Engineer: The target is the arrestin-like N-terminal domain-containing protein from Planctomycetota, possibly just one domain of it, and we start from a 92-residue minibinder.

Target: MIQIKIENEASVFTPGDQINGVVHWSDLTGDSLEVRLIWFTIGKGDRDFELVATHRVVSYGPSGSERFQFEAPRRPQSFSGKLISLQWAIEAIVFPDQDAARVDLVISNSGQEINIAESSE

Starting binder: SKKEEALKEINAHLNFAKQQILEDGLIFDEGLRDKLVDDIAKSKTEAEARKAIIEFVEGMKEINKEKMEAHSIALFLGIKRTLLKFAKIIFN

What is the site like?

Analyst: It is mostly loops, edged by strands carrying W39, T41 and E50. The target offers hydrophobic F79, L83, I84, I114 and I116, acidic D46 and D48, and basic K44, R74 and R75. The binder meets it with helices 1 and 4. All structures and binding effects here are computed, not measured.

Engineer: Does A12→E/R81→K weaken or strengthen the binder's grip?

Analyst: It strengthens it greatly in the prediction, and this variant becomes the template. In helix 4, R81 only grazes the target's W39 and D48, whereas K81 lies against both and forms a salt bridge with E50. In helix 1, E12 makes less contact with the target's I116 than alanine does. Binder E23 also gains a salt bridge to target R75. Lysine's fit beside an aromatic ring and acids is a plausible cause, though neither substitution is tested alone.

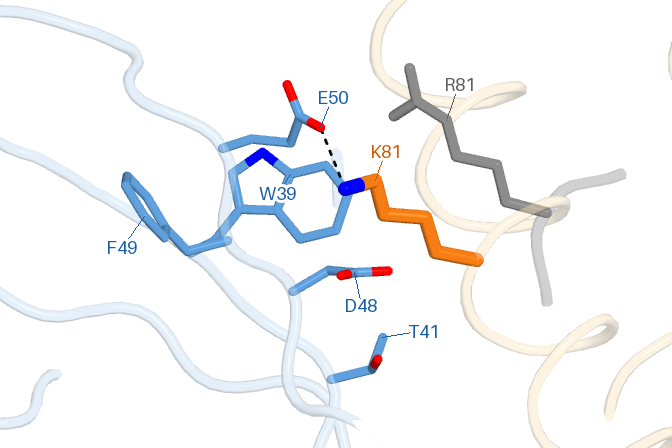
R81→K near target W39, D48 and E50, with the old side chain gray, the new one orange and target residues blue. Only one of the repeated predictions is pictured each time, with dashes for its possible hydrogen bonds; the discussion ignores those that don't recur across predictions.

Engineer: Is F16→M/I89→L an improvement over the template?

Analyst: No, it is a large predicted step backward, with no reliable placement of the binder. In the template, F16 in helix 1 covers the target's F79, I114 and I116, and I89 in helix 4 meets its K44, L83 and I84. Both replacements are hydrophobic, so shape may matter at one or both positions.

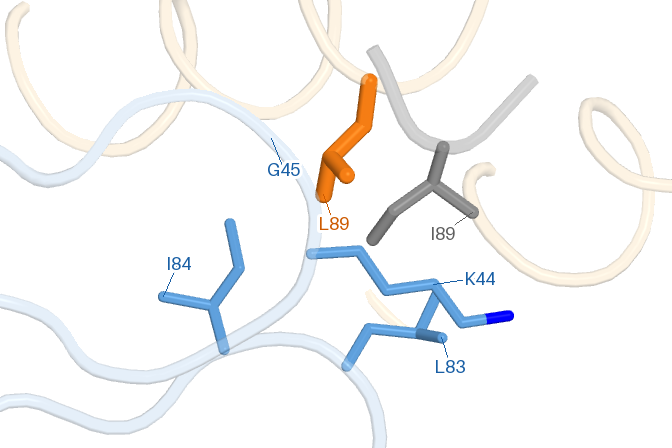
I89→L near target K44, L83 and I84.

Engineer: What would you expect K2→R/A74→G to do to binding?

Analyst: Probably nothing: the prediction is about level, and the template stays. Binder position 2 remains a positive charge close to target K44. In helix 4, A74 rests against target R75, which glycine only brushes, so that methyl group seems dispensable here.

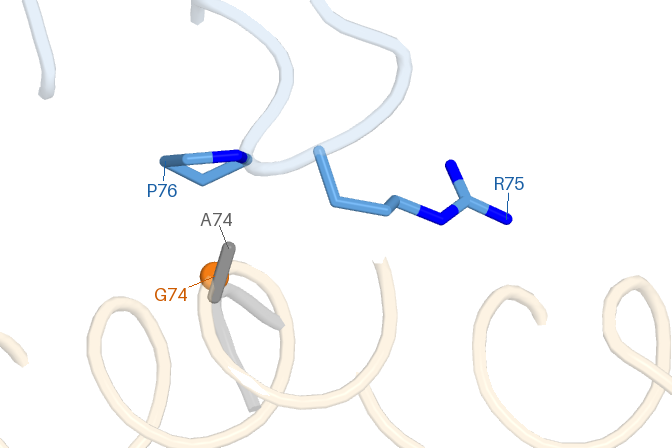
A74→G near target R75 and P76.

Engineer: Does E23→K/H71→E bind less well than the template?

Analyst: Yes, far less well, as modelled. In helix 4, H71 leans on the target's R74 and R75, and E71 forms salt bridges with both. But K23 in helix 1 gives up glutamate's salt bridge to R75 and hydrogen bond to target N109. Binder Q20 and A74 also lose R75. Putting a positive charge near those arginines may cost more than the new bridges return.

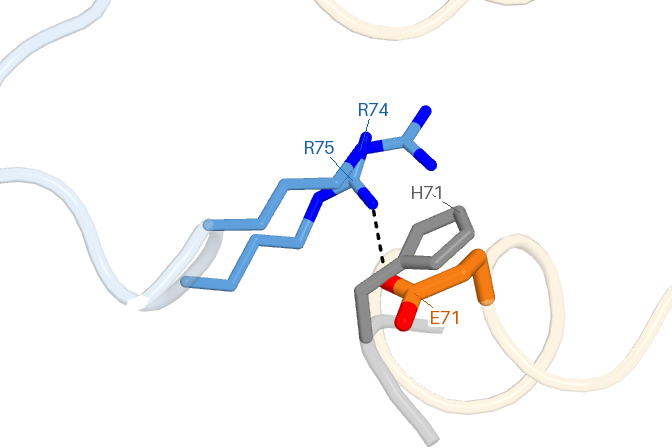
H71→E near target R74 and R75.

Engineer: Does Q20→E/K85→R loosen or tighten the grip?

Analyst: It is predicted to loosen it sharply, leaving the binding mode uncertain. The template's Q20, in helix 1, lies against target R75 and makes a backbone hydrogen bond with it. K85, in helix 4, runs along the target's T41, G43 and I84 and hydrogen-bonds to the D46 backbone. Arginine keeps the charge but may fit poorly; the glutamate could equally be responsible.

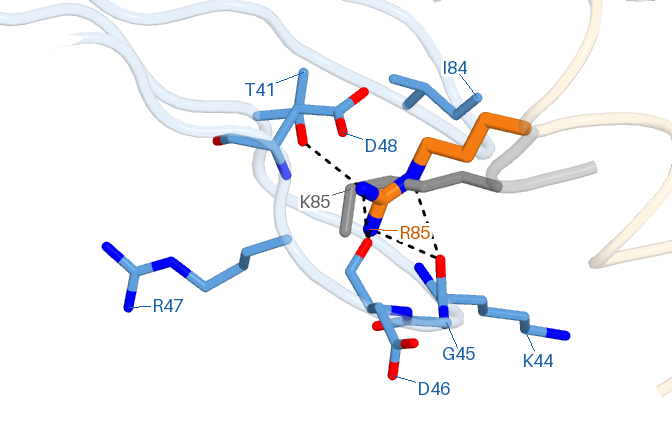
K85→R near target T41, D46, D48 and I84.

Engineer: Does Q19→R/F86→Y improve on the template?

Analyst: Yes, it is a predicted improvement, and it becomes the new template. Binder position 19 has no lasting target contact before or after. Y86 in helix 4 sits against the target's L83 and I84, just as phenylalanine does. Binder E5, E9 and E12 pick up contacts with target L83, G81 and A117, respectively. That hints at better seating of helix 1, but the substituted residues' own contacts don't explain the gain.

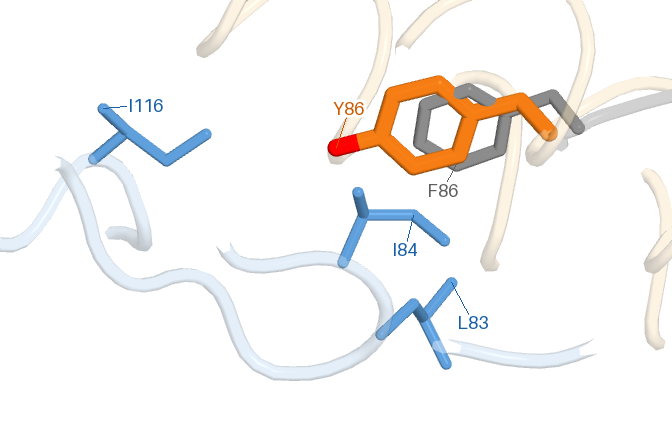
F86→Y near target L83, I84 and I116.

Engineer: What should D24→L/K85→Y do to binding strength?

Analyst: Probably weaken it severely; the prediction finds no dependable arrangement. Leucine cannot make the salt bridges that D24, in helix 1, forms with target R74 and R75. Tyrosine puts a bulky ring where the slender K85 reaches the target's D46 backbone. Either change could account for it.

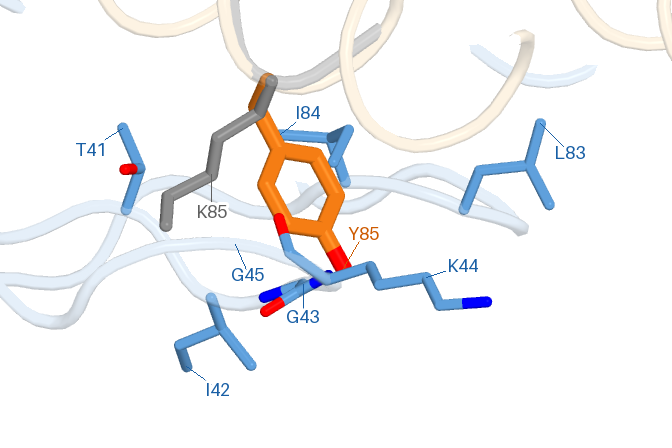
K85→Y, laid onto the template's pose, near target T41, G43 and I84.

Engineer: Is Q20→T/K81→I a weaker binder than the template?

Analyst: Yes, much weaker by prediction. Neither new residue keeps a consistent target contact. Binder position 20 loses target R75, and position 81 loses W39 and the salt bridges it has in this template with D48 and E50. Both replacements are shorter and branched near the backbone, and isoleucine has no charge to offer the acids.

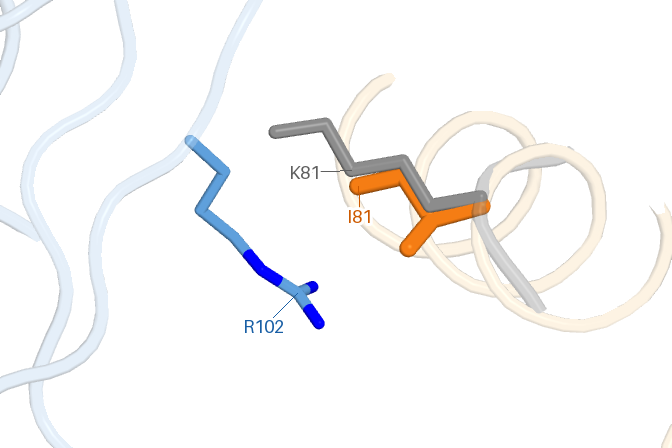
K81→I near target R102, with the old binder laid onto the new pose.

Engineer: Which way does E9→F/E23→P move the grip?

Analyst: Toward a far weaker one in the model, with no trustworthy docking. E9, in helix 1, hydrogen-bonds to the backbone of target K82, L83 and I84, which a phenylalanine side chain cannot do. Proline removes binder E23's links to target R75 and N109 and may also distort the helix.

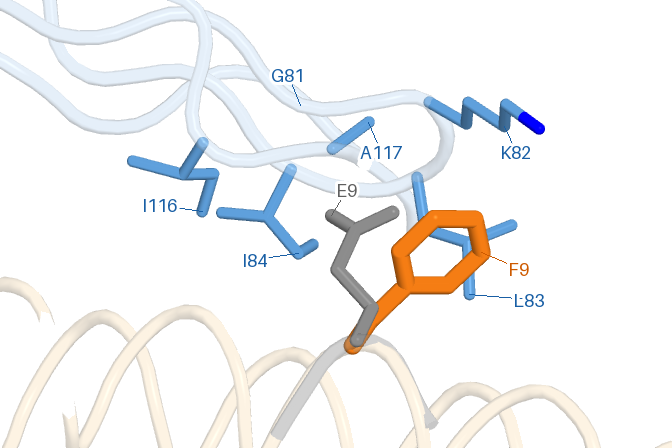
E9→F, laid onto the template's pose, near target K82, L83 and I84.

Engineer: Is F16→L/A74→G a step up from the template?

Analyst: No, it is a big predicted step down, and the binder's position is unresolved. Glycine removes the methyl group that meets target R75, but A74→G is tolerated alongside K2→R on the earlier template. Suspicion therefore falls on leucine, which may not replace the broad ring of F16 against target F79, I114 and I116.

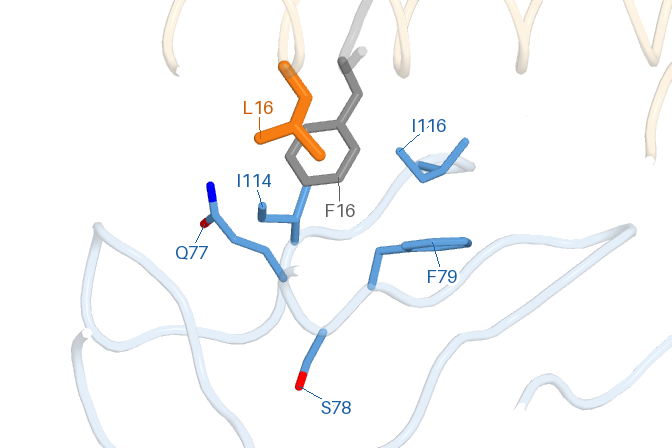
F16→L near target F79, I114 and I116.

Engineer: What effect do you expect from E12→D/L77→I?

Analyst: Probably none; predicted binding is on par, so the template is kept. Binder D12 retains glutamate's contact with target A117 and adds I116. In helix 4, I77 meets the target's W39 and E50 as leucine does. Both swaps preserve the chemistry, which seems to be enough here.

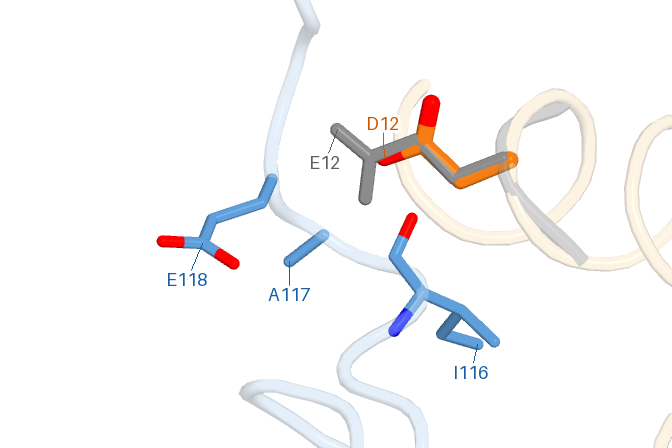
E12→D near target I116, A117 and E118.

Engineer: Does F16→Q/K85→N bind less well than the template?

Analyst: Yes, the computed binding is far poorer. Binder Q16 still reaches target I114 and I116 but loses F79. N85 keeps target I84 and hydrogen-bonds to T41, but loses G43 and the D46 backbone. Binder E9 also drops its bond to the I84 backbone. The lost aromatic surface and the shorter reach may both contribute.

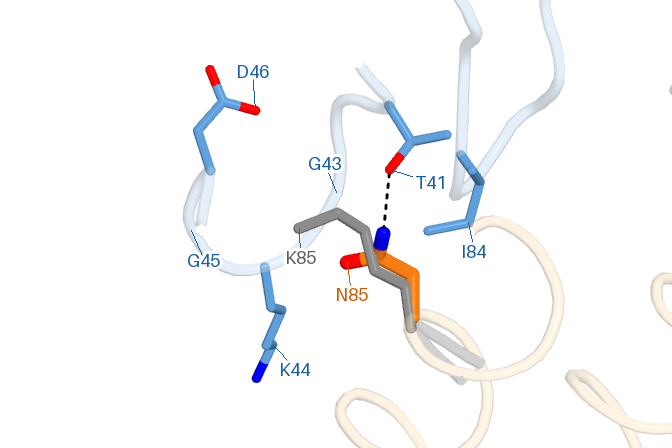
K85→N near target T41, G43, D46 and I84.

Engineer: Does A6→Y/A74→G strengthen or weaken the hold?

Analyst: It weakens it heavily, according to the prediction. In helix 1, A6 only skims target L83, while Y6 presses against it and hydrogen-bonds to target K44. Yet G74 has little contact with target R75, binder Q20 loses R75, and binder E5 loses L83. Given the earlier tolerance of glycine, the bulky tyrosine may be shifting helix 1, though it is not isolated.

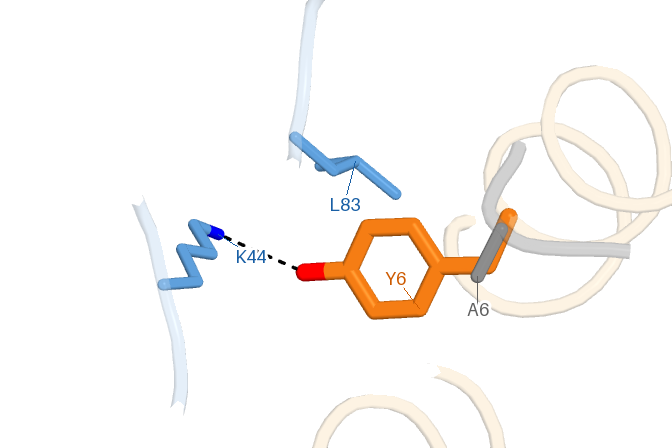
A6→Y near target K44 and L83.

Engineer: Is K85→R/Y86→K better than the template?

Analyst: No, it is predicted to be much worse, with no convincing bound position. Lysine at 86 trades an aromatic ring for a charge beside the target's hydrophobic L83 and I84. Arginine at 85 may disturb the fit to target T41, G43 and D46. Both variants carrying it fare badly, but each has another substitution.

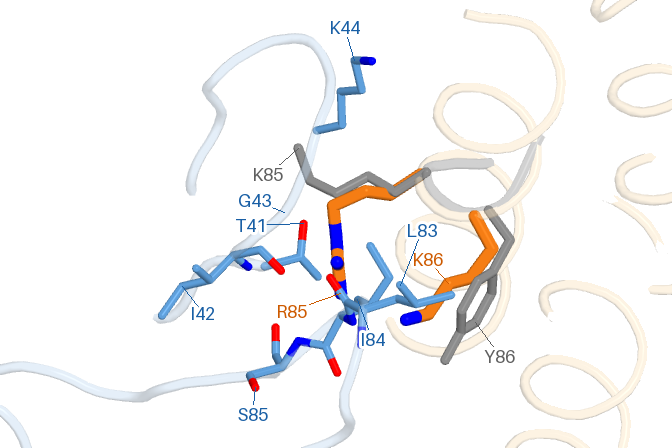
K85→R/Y86→K, laid onto the template's pose, near target T41, G43, L83 and I84.

Engineer: What do you expect of K2→Q/H71→N?

Analyst: Probably much weaker binding. Q2 removes a like charge near target K44, which might seem helpful. N71 hydrogen-bonds to target R74 but loses histidine's contact with R75, and binder Q20 and E23 lose their bonds to R75 too. I infer that the histidine helps organize the contacts around that arginine.

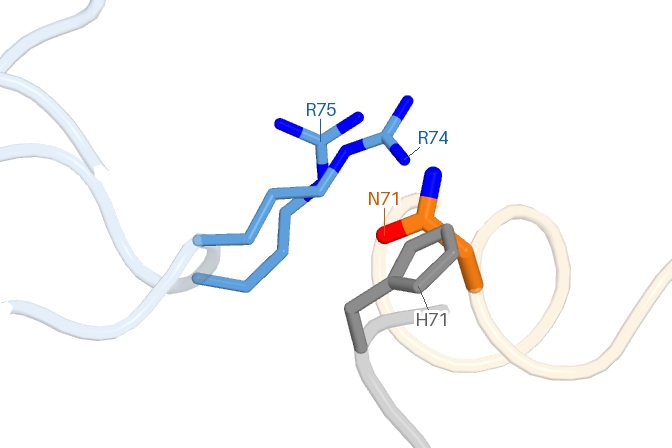
H71→N near target R74 and R75.

Engineer: Does E9→Y/K81→H fall short of the template?

Analyst: Yes, it is predicted to bind less well. Binder Y9 still touches target K82 and L83, but glutamate's hydrogen bonds to that loop's backbone are gone. H81 keeps target W39 and D48 and hydrogen-bonds to E50, without lysine's salt bridges. Preserving some contact apparently does not make up for those polar interactions.

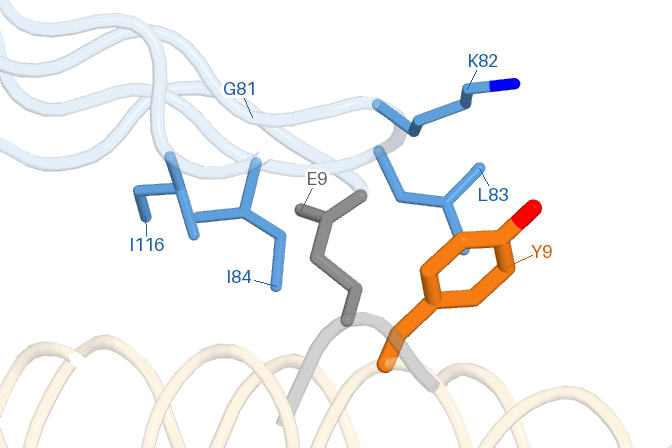
E9→Y near target K82, L83 and I84.

Engineer: Does E12→D/Q20→N tighten or loosen the grip?

Analyst: It loosens it a great deal in the model. Binder D12 again adds target I116 to A117. N20 hydrogen-bonds to target Q77 instead of R75, and binder E23 and H71 lose their interactions with R75 as well. Since E12→D is tolerated alongside L77→I, the shorter amide at 20 is the likelier cause.

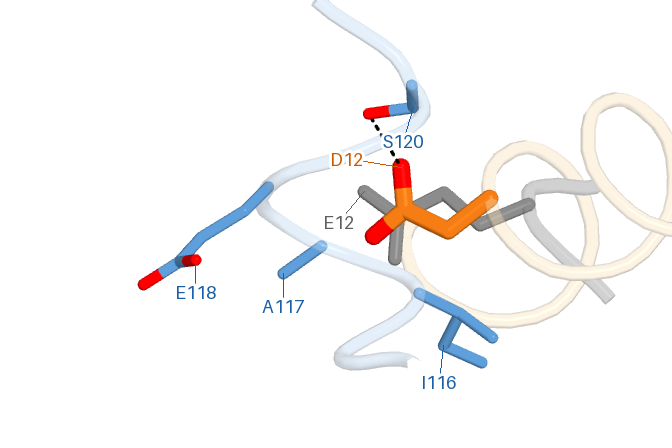
E12→D near target I116, A117 and S120.

Engineer: Is Q20→I/K81→Y an improvement on the template?

Analyst: No, it is a major predicted setback, and the binder cannot be placed with confidence. Isoleucine lacks the length and polar tip of Q20, which engages target R75. Tyrosine might suit target W39, but it cannot form K81's salt bridges with D48 and E50. Their separate effects are unknown.

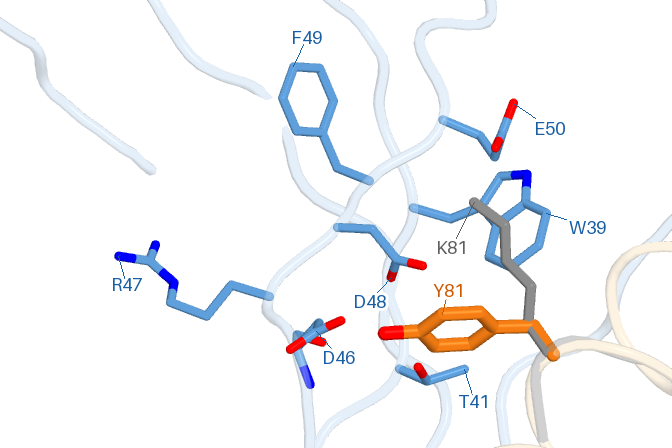
K81→Y, laid onto the template's pose, near target W39, D48 and E50.

Engineer: Which design comes out best overall?

Analyst: The one carrying A12→E/Q19→R/R81→K/F86→Y. It is predicted to bind far better than the start, with a confidently modelled interface.

Final binder: SKKEEALKEINEHLNFAKRQILEDGLIFDEGLRDKLVDDIAKSKTEAEARKAIIEFVEGMKEINKEKMEAHSIALFLGIKKTLLKYAKIIFN

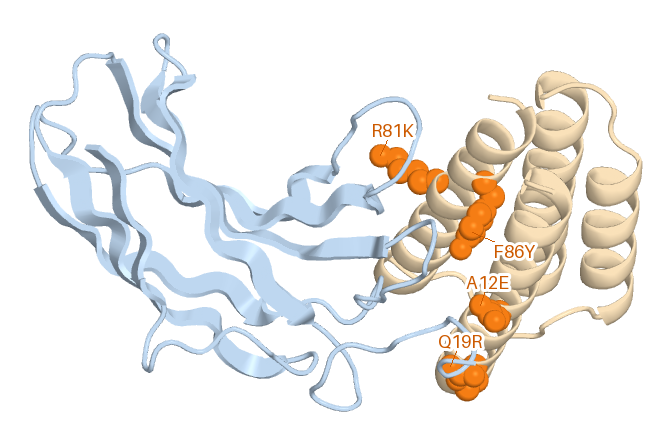
The whole final complex, with the target pale blue, the binder pale orange and side chains that differ from the start as orange spheres.

Engineer: What does this target want from a binder?

Analyst: The substitutions all come in pairs, so preferences at single positions are inferred. On helix 1, the predictions favor glutamate at 9 to accept hydrogen bonds from the target's K82–I84 backbone, and phenylalanine at 16 to cover its F79, I114 and I116. Around the target's R74 and R75, they favor binder Q20, acids at 23 and 24, and H71.

On helix 4, they favor lysine at 81 beside target W39, D48 and E50, and lysine at 85 reaching the D46 backbone. An aromatic residue at 86 and isoleucine at 89 cover the target's L83 and I84 patch. Binder positions 12 and 77 appear to tolerate conservative changes.

The predictions argue against bulk at binder position 6, rings at 9, replacing the ring at 16, a positive charge at 23, and removing the charge at 81. Even similar residues at 20 and 85 appear only in much poorer variants. New hydrogen bonds or salt bridges bring no predicted gain in the variants that lose the existing contacts around target R75.